The target was acyl carrier protein from Pelodictyon phaeoclathratiforme.

Target sequence: MTAAEIKDKVYDIIVSKMGVNRDQIKMESKFSDDLGADSLDTVELIMELESEFGVQIPDEDAEKIGTVQQAIDYIVNKK

Starting antibody Fv, numbered sequentially along each chain: VH: EVTLKESGPALVKPTQTLTLTCTFSGFSLDSFRLGVGWIRQPPGKALEWLANIARRDEKFYNPSLKNRLTISKDTSKNQVVLTMTNMDPVDTATYYCARAIASRFDVWGQGTMVTVSS VL: DIQMTQSPSSLSASVGDRVTITCLASEDIYKRLAWYQQKPGKAPKLLIYAADNLESGVPSRFSGSGSGTDYTLTISSLQPEDFATYYCQQSYRTTWTFGGGTKVEIK

Co-folded model of the target and the binder:
Amino acid sequence: MTAAEIKDKVYDIIVSKMGVNRDQIKMESKFSDDLGADSLDTVELIMELESEFGVQIPDEDAEKIGTVQQAIDYIVNKK
Amino acid sequence: EVTLKESGPALVKPTQTLTLTCTFSGFSLDSFRLGVGWIRQPPGKALEWLANIARRDEKFYNPSLKNRLTISKDTSKNQVVLTMTNMDPVDTATYYCARAIASRFDVWGQGTMVTVSS
Amino acid sequence: DIQMTQSPSSLSASVGDRVTITCLASEDIYKRLAWYQQKPGKAPKLLIYAADNLESGVPSRFSGSGSGTDYTLTISSLQPEDFATYYCQQSYRTTWTFGGGTKVEIK
């Protein structure tokens, strides 16, 4: 799976879990500050990333994923 | 083993404030993924979500009841407390607390029946 | 608030029947839907989460499906212990709503 394919899937997940328009999403977007995610939305996002990409994200790492870029980078580095 | 147990009064008079305590074990509210929620069920009627509390004291309330509800936690005692003001006979229900994984409830307490009458 | 319309409100079926229960959301909930089983006098039990994921320890005769606004719980071969009321719950955004419930009675 290419980085571009990973990016597209991550964007789809963000649209689904955050209820935002895809055009609102930027790589530097912060989930809470820019996309309006509360802590439950962030947990749901992390759990959906795990399911979609078949990865495990320990709590320690999940707490460091605060931007769209960070989510994509984490998945790219695990794949 | 994860367990939750509700405690509080079985009978409350109209206009009084209800205070319910959920005592839990087998998990921590400091966990990134976990929270505790309160759900009620009037006799013979559907389930109604009331409130959740999550990590870092983030709180979520049913919008139709938010002016009457306060949820809090005491992590040192493994307790979550729900306060509901201005009780009315229509608030008669079984009150459950449940562990939340994000936004779903995977382990429930047995429930406690609260009757509101004069 | 997102309204959940659950149908039918009750049904009767025989052991071995395929049973289907429907929840309709007032707007797209992006598969943010859970199903619960509640037996008389007991607390609800989680069966399905994220529309189609079976909770650990739940028999494989239970399955969920759907997307958008339309969601379905299926019991492929009804068993005597499946007599219960079933609830859907949407968890899209921060305002969570349960459906009205479906009571399943064994003939």

Every structure, gain, loss and neutral result described here was computed rather than measured.

The first candidate carried heavy-chain R104Y in CDR-H3, where Arg104 only grazed Glu44 and Met47 on a target helix. According to the prediction, the variant bound the target better than the starting design, and it became the incumbent. Tyr104 packed against target Glu44 and hydrogen-bonded to it, while heavy-chain Ala102 lost its packing there and Ser103 its side-chain hydrogen bond. A rigid ring tipped with a hydroxyl probably fitted this spot better than a flexible arginine, despite the latter's complementary charge.

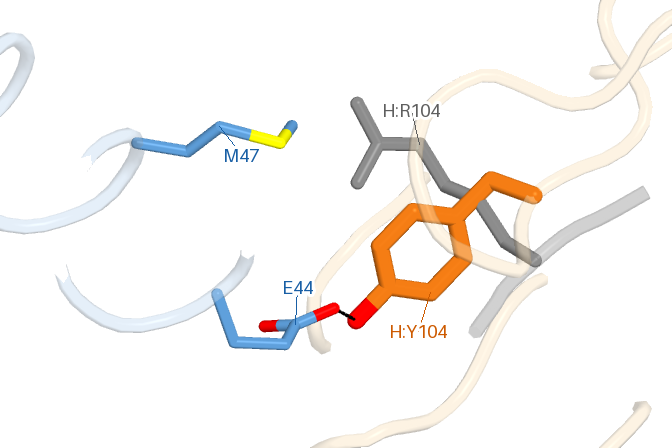
Heavy-chain R104Y, with the old side chain in gray, the new one in orange, and target Glu44 and Met47 in blue. In every panel, a dashed line is a polar contact in that particular model; the discussion ignores those that don't recur across predictions.

Light-chain T94S altered a CDR-L3 threonine that had no steady contact with the target. When the edit was modeled, the stability of the complex was essentially unaffected, and the incumbent stayed. Ser94 formed a hydrogen bond to target Asp38, but such a bond may do little more than replace one to water.

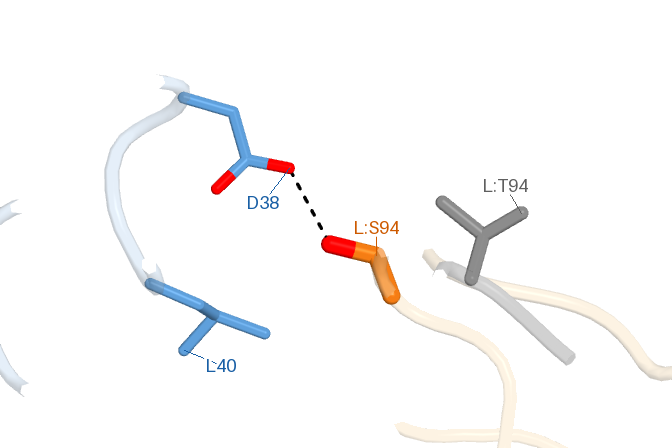
Light-chain T94S beside target Asp38 and Leu40.

Light-chain Y92W, also in CDR-L3, replaced a tyrosine that brushed target Met18. Scored against the target, this variant showed a predicted gain in affinity and became the incumbent. Trp92 packed against Met18, and light-chain Arg32 gained a salt bridge to target Glu44. The larger ring likely covered nonpolar methionine surface that tyrosine had hardly reached.

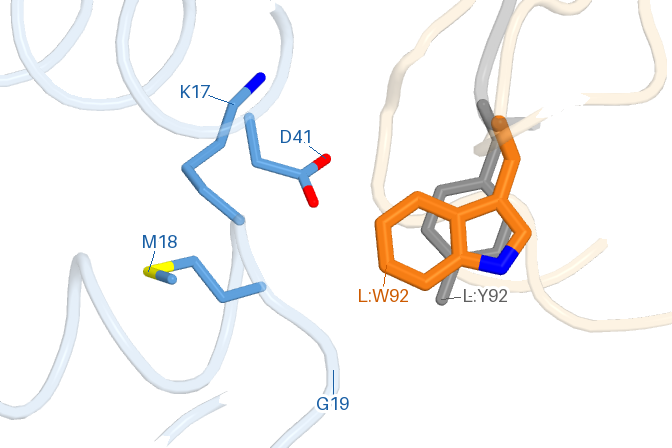
Light-chain Y92W with target Lys17, Met18, Gly19 and Asp41.

The next candidate carried light-chain R32Y in CDR-L1. Arg32 lay against target Asp41 and Glu44, forming salt bridges with them, and hydrogen-bonded to the backbone of target Lys17, close to that residue's positive charge. The variant was predicted to bind the target far worse and was set aside. It could not be placed on the target with confidence, so its contacts were unknown. Removing a positive charge from an acidic patch was the likely cost.

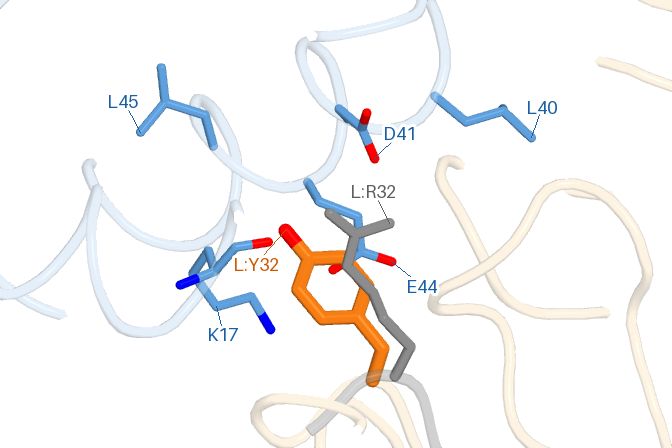
Light-chain R32Y, superimposed on the incumbent's pose, with target Lys17, Leu40, Asp41, Glu44 and Leu45.

Light-chain T94S was then tried with Trp92 in place, Thr94 still making no lasting contact. Given this edit, the variant was expected to roughly equal the incumbent in binding, and it was not kept. This time Ser94 found no steady partner, suggesting that its earlier hydrogen bond had been marginal.

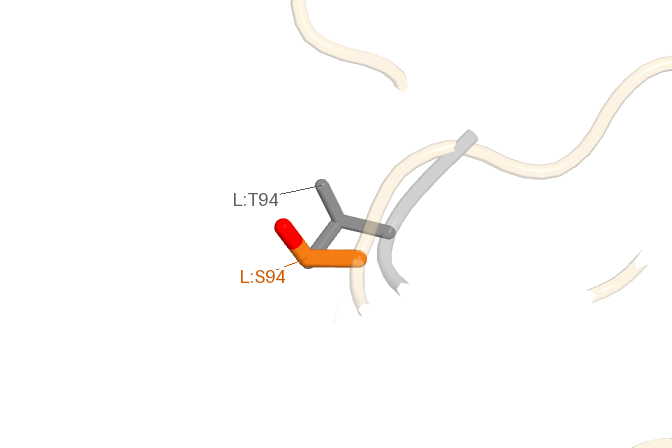
Light-chain T94S, with no target residue near enough to be drawn.

Heavy-chain R55G and light-chain K31R came together. Arg55, in CDR-H2, formed a salt bridge with target Glu63, while Lys31, in CDR-L1, skimmed target Lys17. In short, the prediction was no real change in binding, and the incumbent stood. Neither new residue held a target contact. The salt bridge appeared dispensable, although the edits could have offset each other.

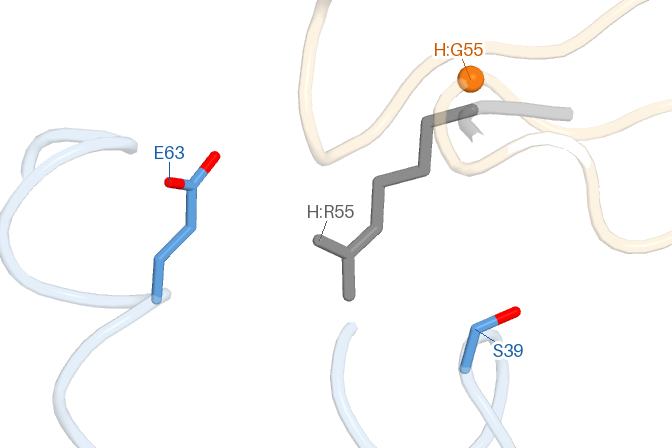
Heavy-chain R55G with target Ser39 and Glu63.

Heavy-chain L34F and V36G changed CDR-H1 residues that had no regular contact with the target. According to the prediction, this candidate bound better than the incumbent, and both edits were carried forward. The new residues did not engage the target either, but contacts shifted around them. Heavy-chain Ala54 and Arg55 settled against target Leu40 and Ser39, respectively, while heavy-chain Glu58 approached the like charge of target Asp38. Heavy-chain Ser31 and Phe32 lost hydrogen bonds to target Asp59, and light-chain Arg32 lost its salt bridge to target Glu44. The loops may have been repositioned, but these mixed changes did not explain the gain, and neither edit could be credited alone.

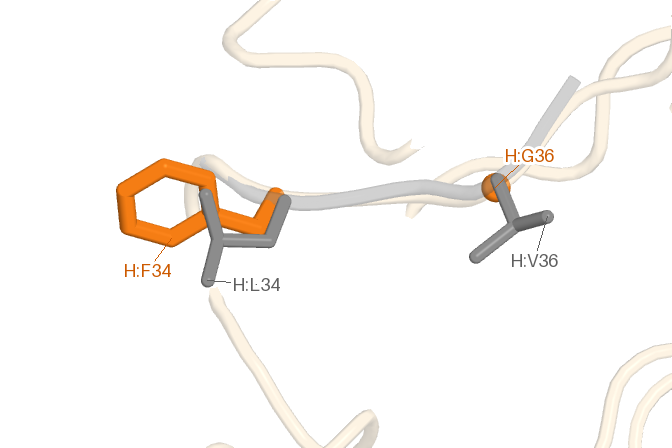
Heavy-chain L34F and V36G, with no target residue near enough to be drawn.

Light-chain W96F replaced a CDR-L3 tryptophan that rested on target Leu40. When it was modeled, the complex was about as stable as before, so the incumbent remained. Phe96 also rested on Leu40, although heavy-chain Ala54 lost that contact and light-chain Arg93 lost contacts with target Met18 and Asp41. The smaller aromatic ring apparently sufficed to cover the leucine.

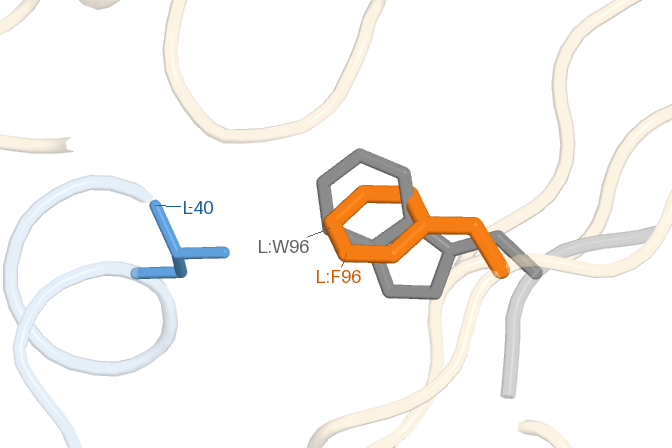
Light-chain W96F beside target Leu40.

Another candidate combined heavy-chain F32N and E58Q. Phe32, in CDR-H1, lay across target Thr42, Val43, Ile46, Asp59, Ala62 and Glu63. Glu58, in CDR-H2, hydrogen-bonded to the side chain and backbone of target Ser39, near Asp38. Against the target, the variant showed a large computed loss in affinity and was dropped. No reliable pose emerged. A small polar asparagine probably could not replace a ring seated between helical segments, though the effect of E58Q was not separated out.

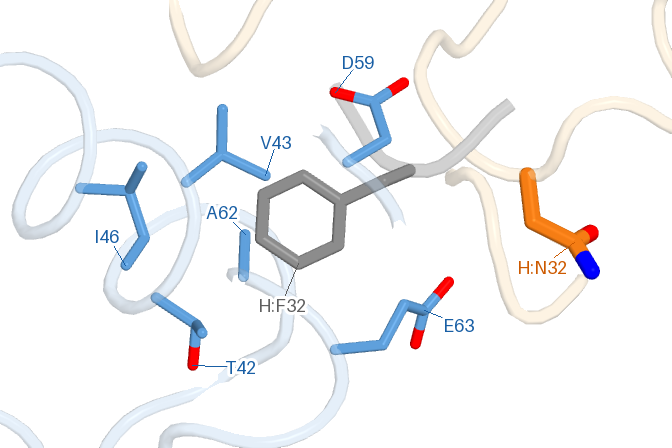
Heavy-chain F32N, superimposed on the incumbent's pose, with target Thr42, Val43, Ile46, Asp59, Ala62 and Glu63.

Heavy-chain R33V changed the next residue in CDR-H1. Arg33 packed against target Val43, formed salt bridges with Glu50 and Asp59, and hydrogen-bonded to the backbone of Ile57. The variant was predicted to bind far worse than the incumbent and was not kept. Val33 still touched Val43 and made a backbone hydrogen bond to Asp59, but the arginine's polar contacts were gone. A short, neutral side chain presumably could not satisfy this acidic site, even though light-chain Arg32 regained its salt bridge to target Glu44 elsewhere.

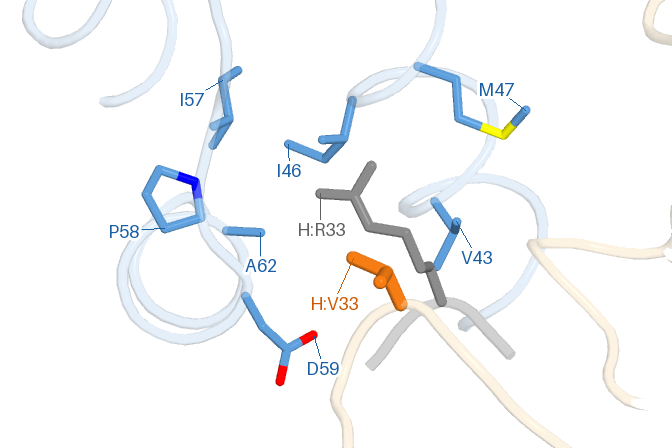
Heavy-chain R33V with target residues including Val43, Ile46, Ile57 and Asp59.

Heavy-chain Y104R was paired with light-chain N53T. Tyr104 packed against and hydrogen-bonded to target Glu44, while Asn53, in CDR-L2, just reached target Ser51. Given these edits, the variant was expected to fall short of the incumbent in binding, and it was discarded. Arg104 only grazed target Met47, Thr53 had no stable contact, and light-chain Tyr49 came away from Met47. Heavy-chain Ala102 and Ser103 resumed their former contacts with Glu44. Since the first candidate had isolated position 104, loss of the tyrosine was the likelier cause.

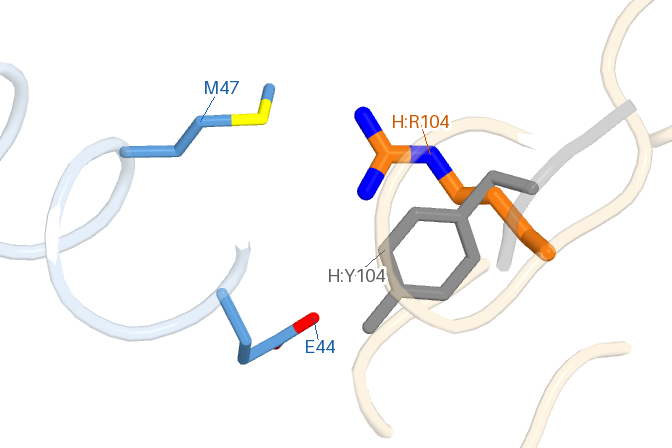
Heavy-chain Y104R with target Glu44 and Met47.

Heavy-chain F32W came with light-chain R32K. Phe32 covered the target patch around Val43, Ile46 and Ala62, while Arg32 engaged target Asp41, Glu44 and the Lys17 backbone. The prediction, in brief, was little or no change in binding, and the incumbent was retained. Trp32 covered the same residues as phenylalanine, and Lys32 formed salt bridges with Asp41 and Glu44 but lacked the backbone bond. Among other shifts, heavy-chain Arg55 lost its salt bridge to target Glu63. Conserving the aromatic ring and the positive charge probably preserved what mattered, though neither edit was tested alone.

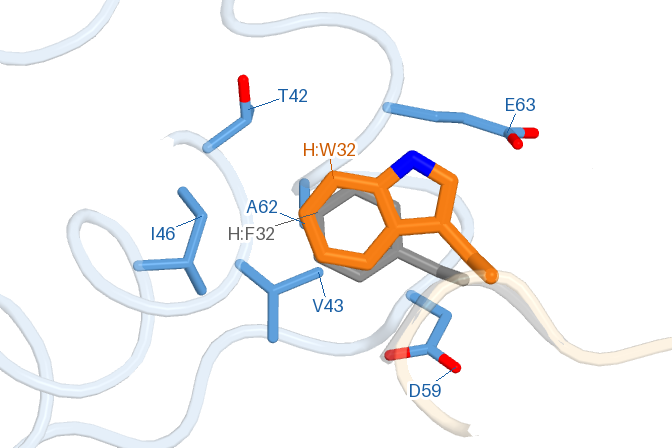
Heavy-chain F32W with target Thr42, Val43, Ile46, Asp59, Ala62 and Glu63.

Heavy-chain R33M replaced the arginine that bridged target Glu50 and Asp59. According to the prediction, the variant bound far worse, leaving the incumbent in place. Met33 lay against target Val43, Ile46, Asp59 and Ala62 and made a backbone hydrogen bond to Asp59, while heavy-chain Phe32 lost its packing on Val43, Ile46 and Asp59. Methionine thus seemed to take over its neighbor's surface. Taken with the valine result, this suggested that nonpolar side chains, short or long, could not replace the arginine's charge and hydrogen bonding.

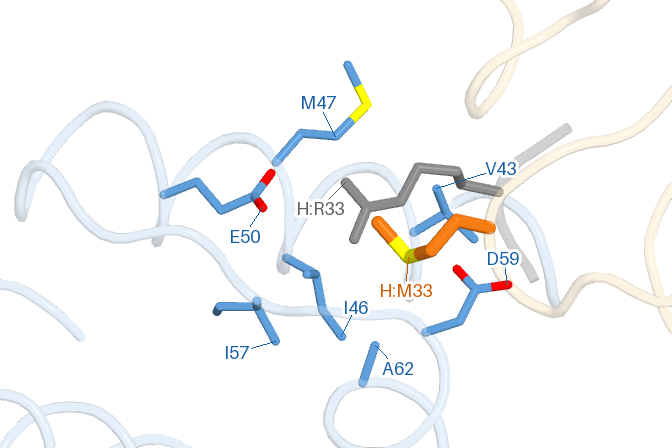
Heavy-chain R33M with target residues including Val43, Ile46, Glu50, Asp59 and Ala62.

Light-chain R32D changed the arginine that paired with target Asp41, leaned on Glu44 and bonded to the Lys17 backbone. When the edit was modeled, the complex was strongly destabilized, and the candidate was rejected. Its position on the target was too uncertain to assign contacts. Aspartate would probably be repelled by the acidic patch, and the tyrosine and lysine candidates were also consistent with a need for positive charge here.

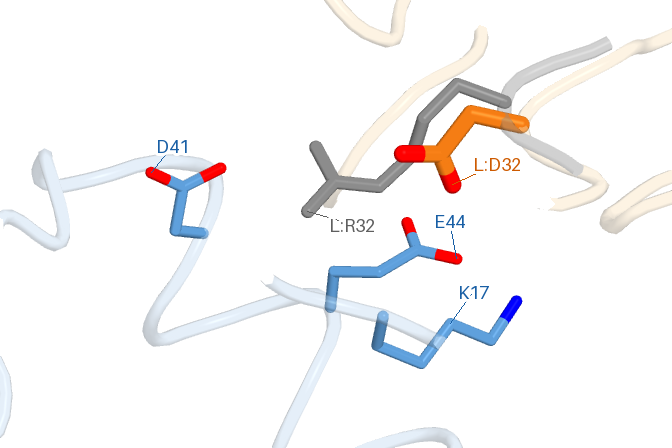
Light-chain R32D, superimposed on the incumbent's pose, with target Lys17, Asp41 and Glu44.

Heavy-chain I101M altered a CDR-H3 isoleucine that sat against target Met47. Scored against the target, the variant showed a large predicted loss in affinity and was not adopted. Met101 still touched Met47, but light-chain Tyr49 no longer did, and light-chain Arg93 lost its packing on target Asp41. Heavy-chain Ala102 and Ser103 gained contacts with target Glu44. These shifts did not account for so large a loss; possibly the stiffer, branched isoleucine helped shape the loop.

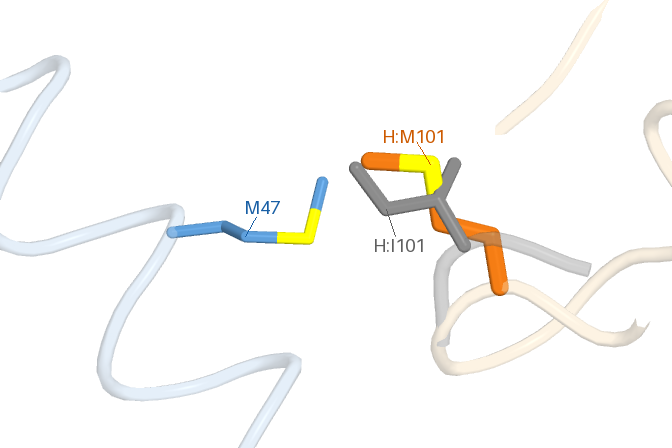
Heavy-chain I101M beside target Met47.

Light-chain Y30Q replaced a CDR-L1 tyrosine that lay over Gly19 in a target loop. The variant was predicted to bind the target worse, and the incumbent was kept. Gln30 made only glancing contact with target Ser16. Light-chain Trp92 shifted from target Met18 to Gly19, and light-chain Arg93 lost its hydrogen bond to the Met18 backbone. Glycine leaves the backbone exposed, and a flat ring probably covered it better than a flexible amide.

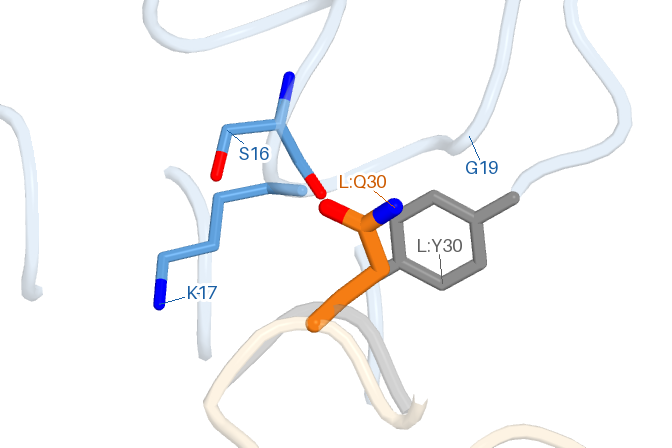
Light-chain Y30Q with target Ser16, Lys17 and Gly19.

The best design overall carried heavy-chain L34F, V36G and R104Y together with light-chain Y92W. It was predicted to bind far better than the starting design, and its interface was modeled with confidence.

Final design: VH: EVTLKESGPALVKPTQTLTLTCTFSGFSLDSFRFGGGWIRQPPGKALEWLANIARRDEKFYNPSLKNRLTISKDTSKNQVVLTMTNMDPVDTATYYCARAIASYFDVWGQGTMVTVSS VL: DIQMTQSPSSLSASVGDRVTITCLASEDIYKRLAWYQQKPGKAPKLLIYAADNLESGVPSRFSGSGSGTDYTLTISSLQPEDFATYYCQQSWRTTWTFGGGTKVEIK

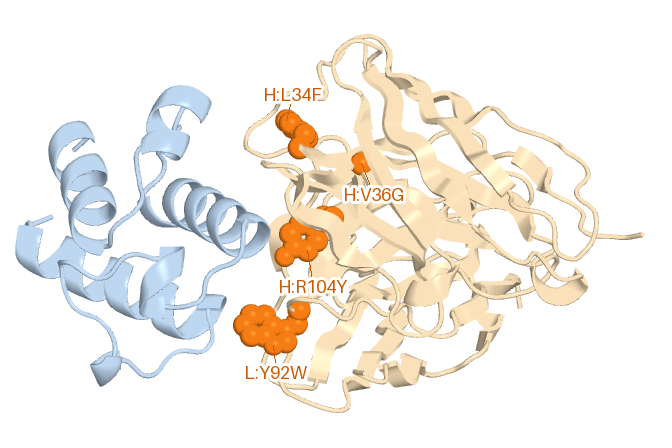
The whole final complex, with the target in pale blue, the binder in pale orange and the side chains that differ from the start as orange spheres.

The predictions favored a binder that met this acidic target with well-placed positive charges: arginine at heavy-chain 33, facing target Glu50 and Asp59, and arginine or perhaps lysine at light-chain 32, facing target Asp41 and Glu44. Around these they favored aromatic rings, with phenylalanine or perhaps tryptophan at heavy-chain 32 over target Val43, Ile46 and Ala62, and tyrosine rather than arginine at heavy-chain 104 against target Glu44. In the light chain, they favored Trp92 on target Met18, Tyr30 on target Gly19, and tryptophan or phenylalanine at 96 on target Leu40. Heavy-chain Ile101 was preferred against target Met47, and the heavy-chain pair Phe34 and Gly36 appeared to help indirectly.

Light-chain 94 tolerated serine, and heavy-chain 55 and light-chain 31 tolerated a joint change. The predictions argued against nonpolar replacements at heavy-chain 33, neutral or acidic ones at light-chain 32, methionine at heavy-chain 101, and trading a ring for a polar amide at light-chain 30 or, probably, heavy-chain 32.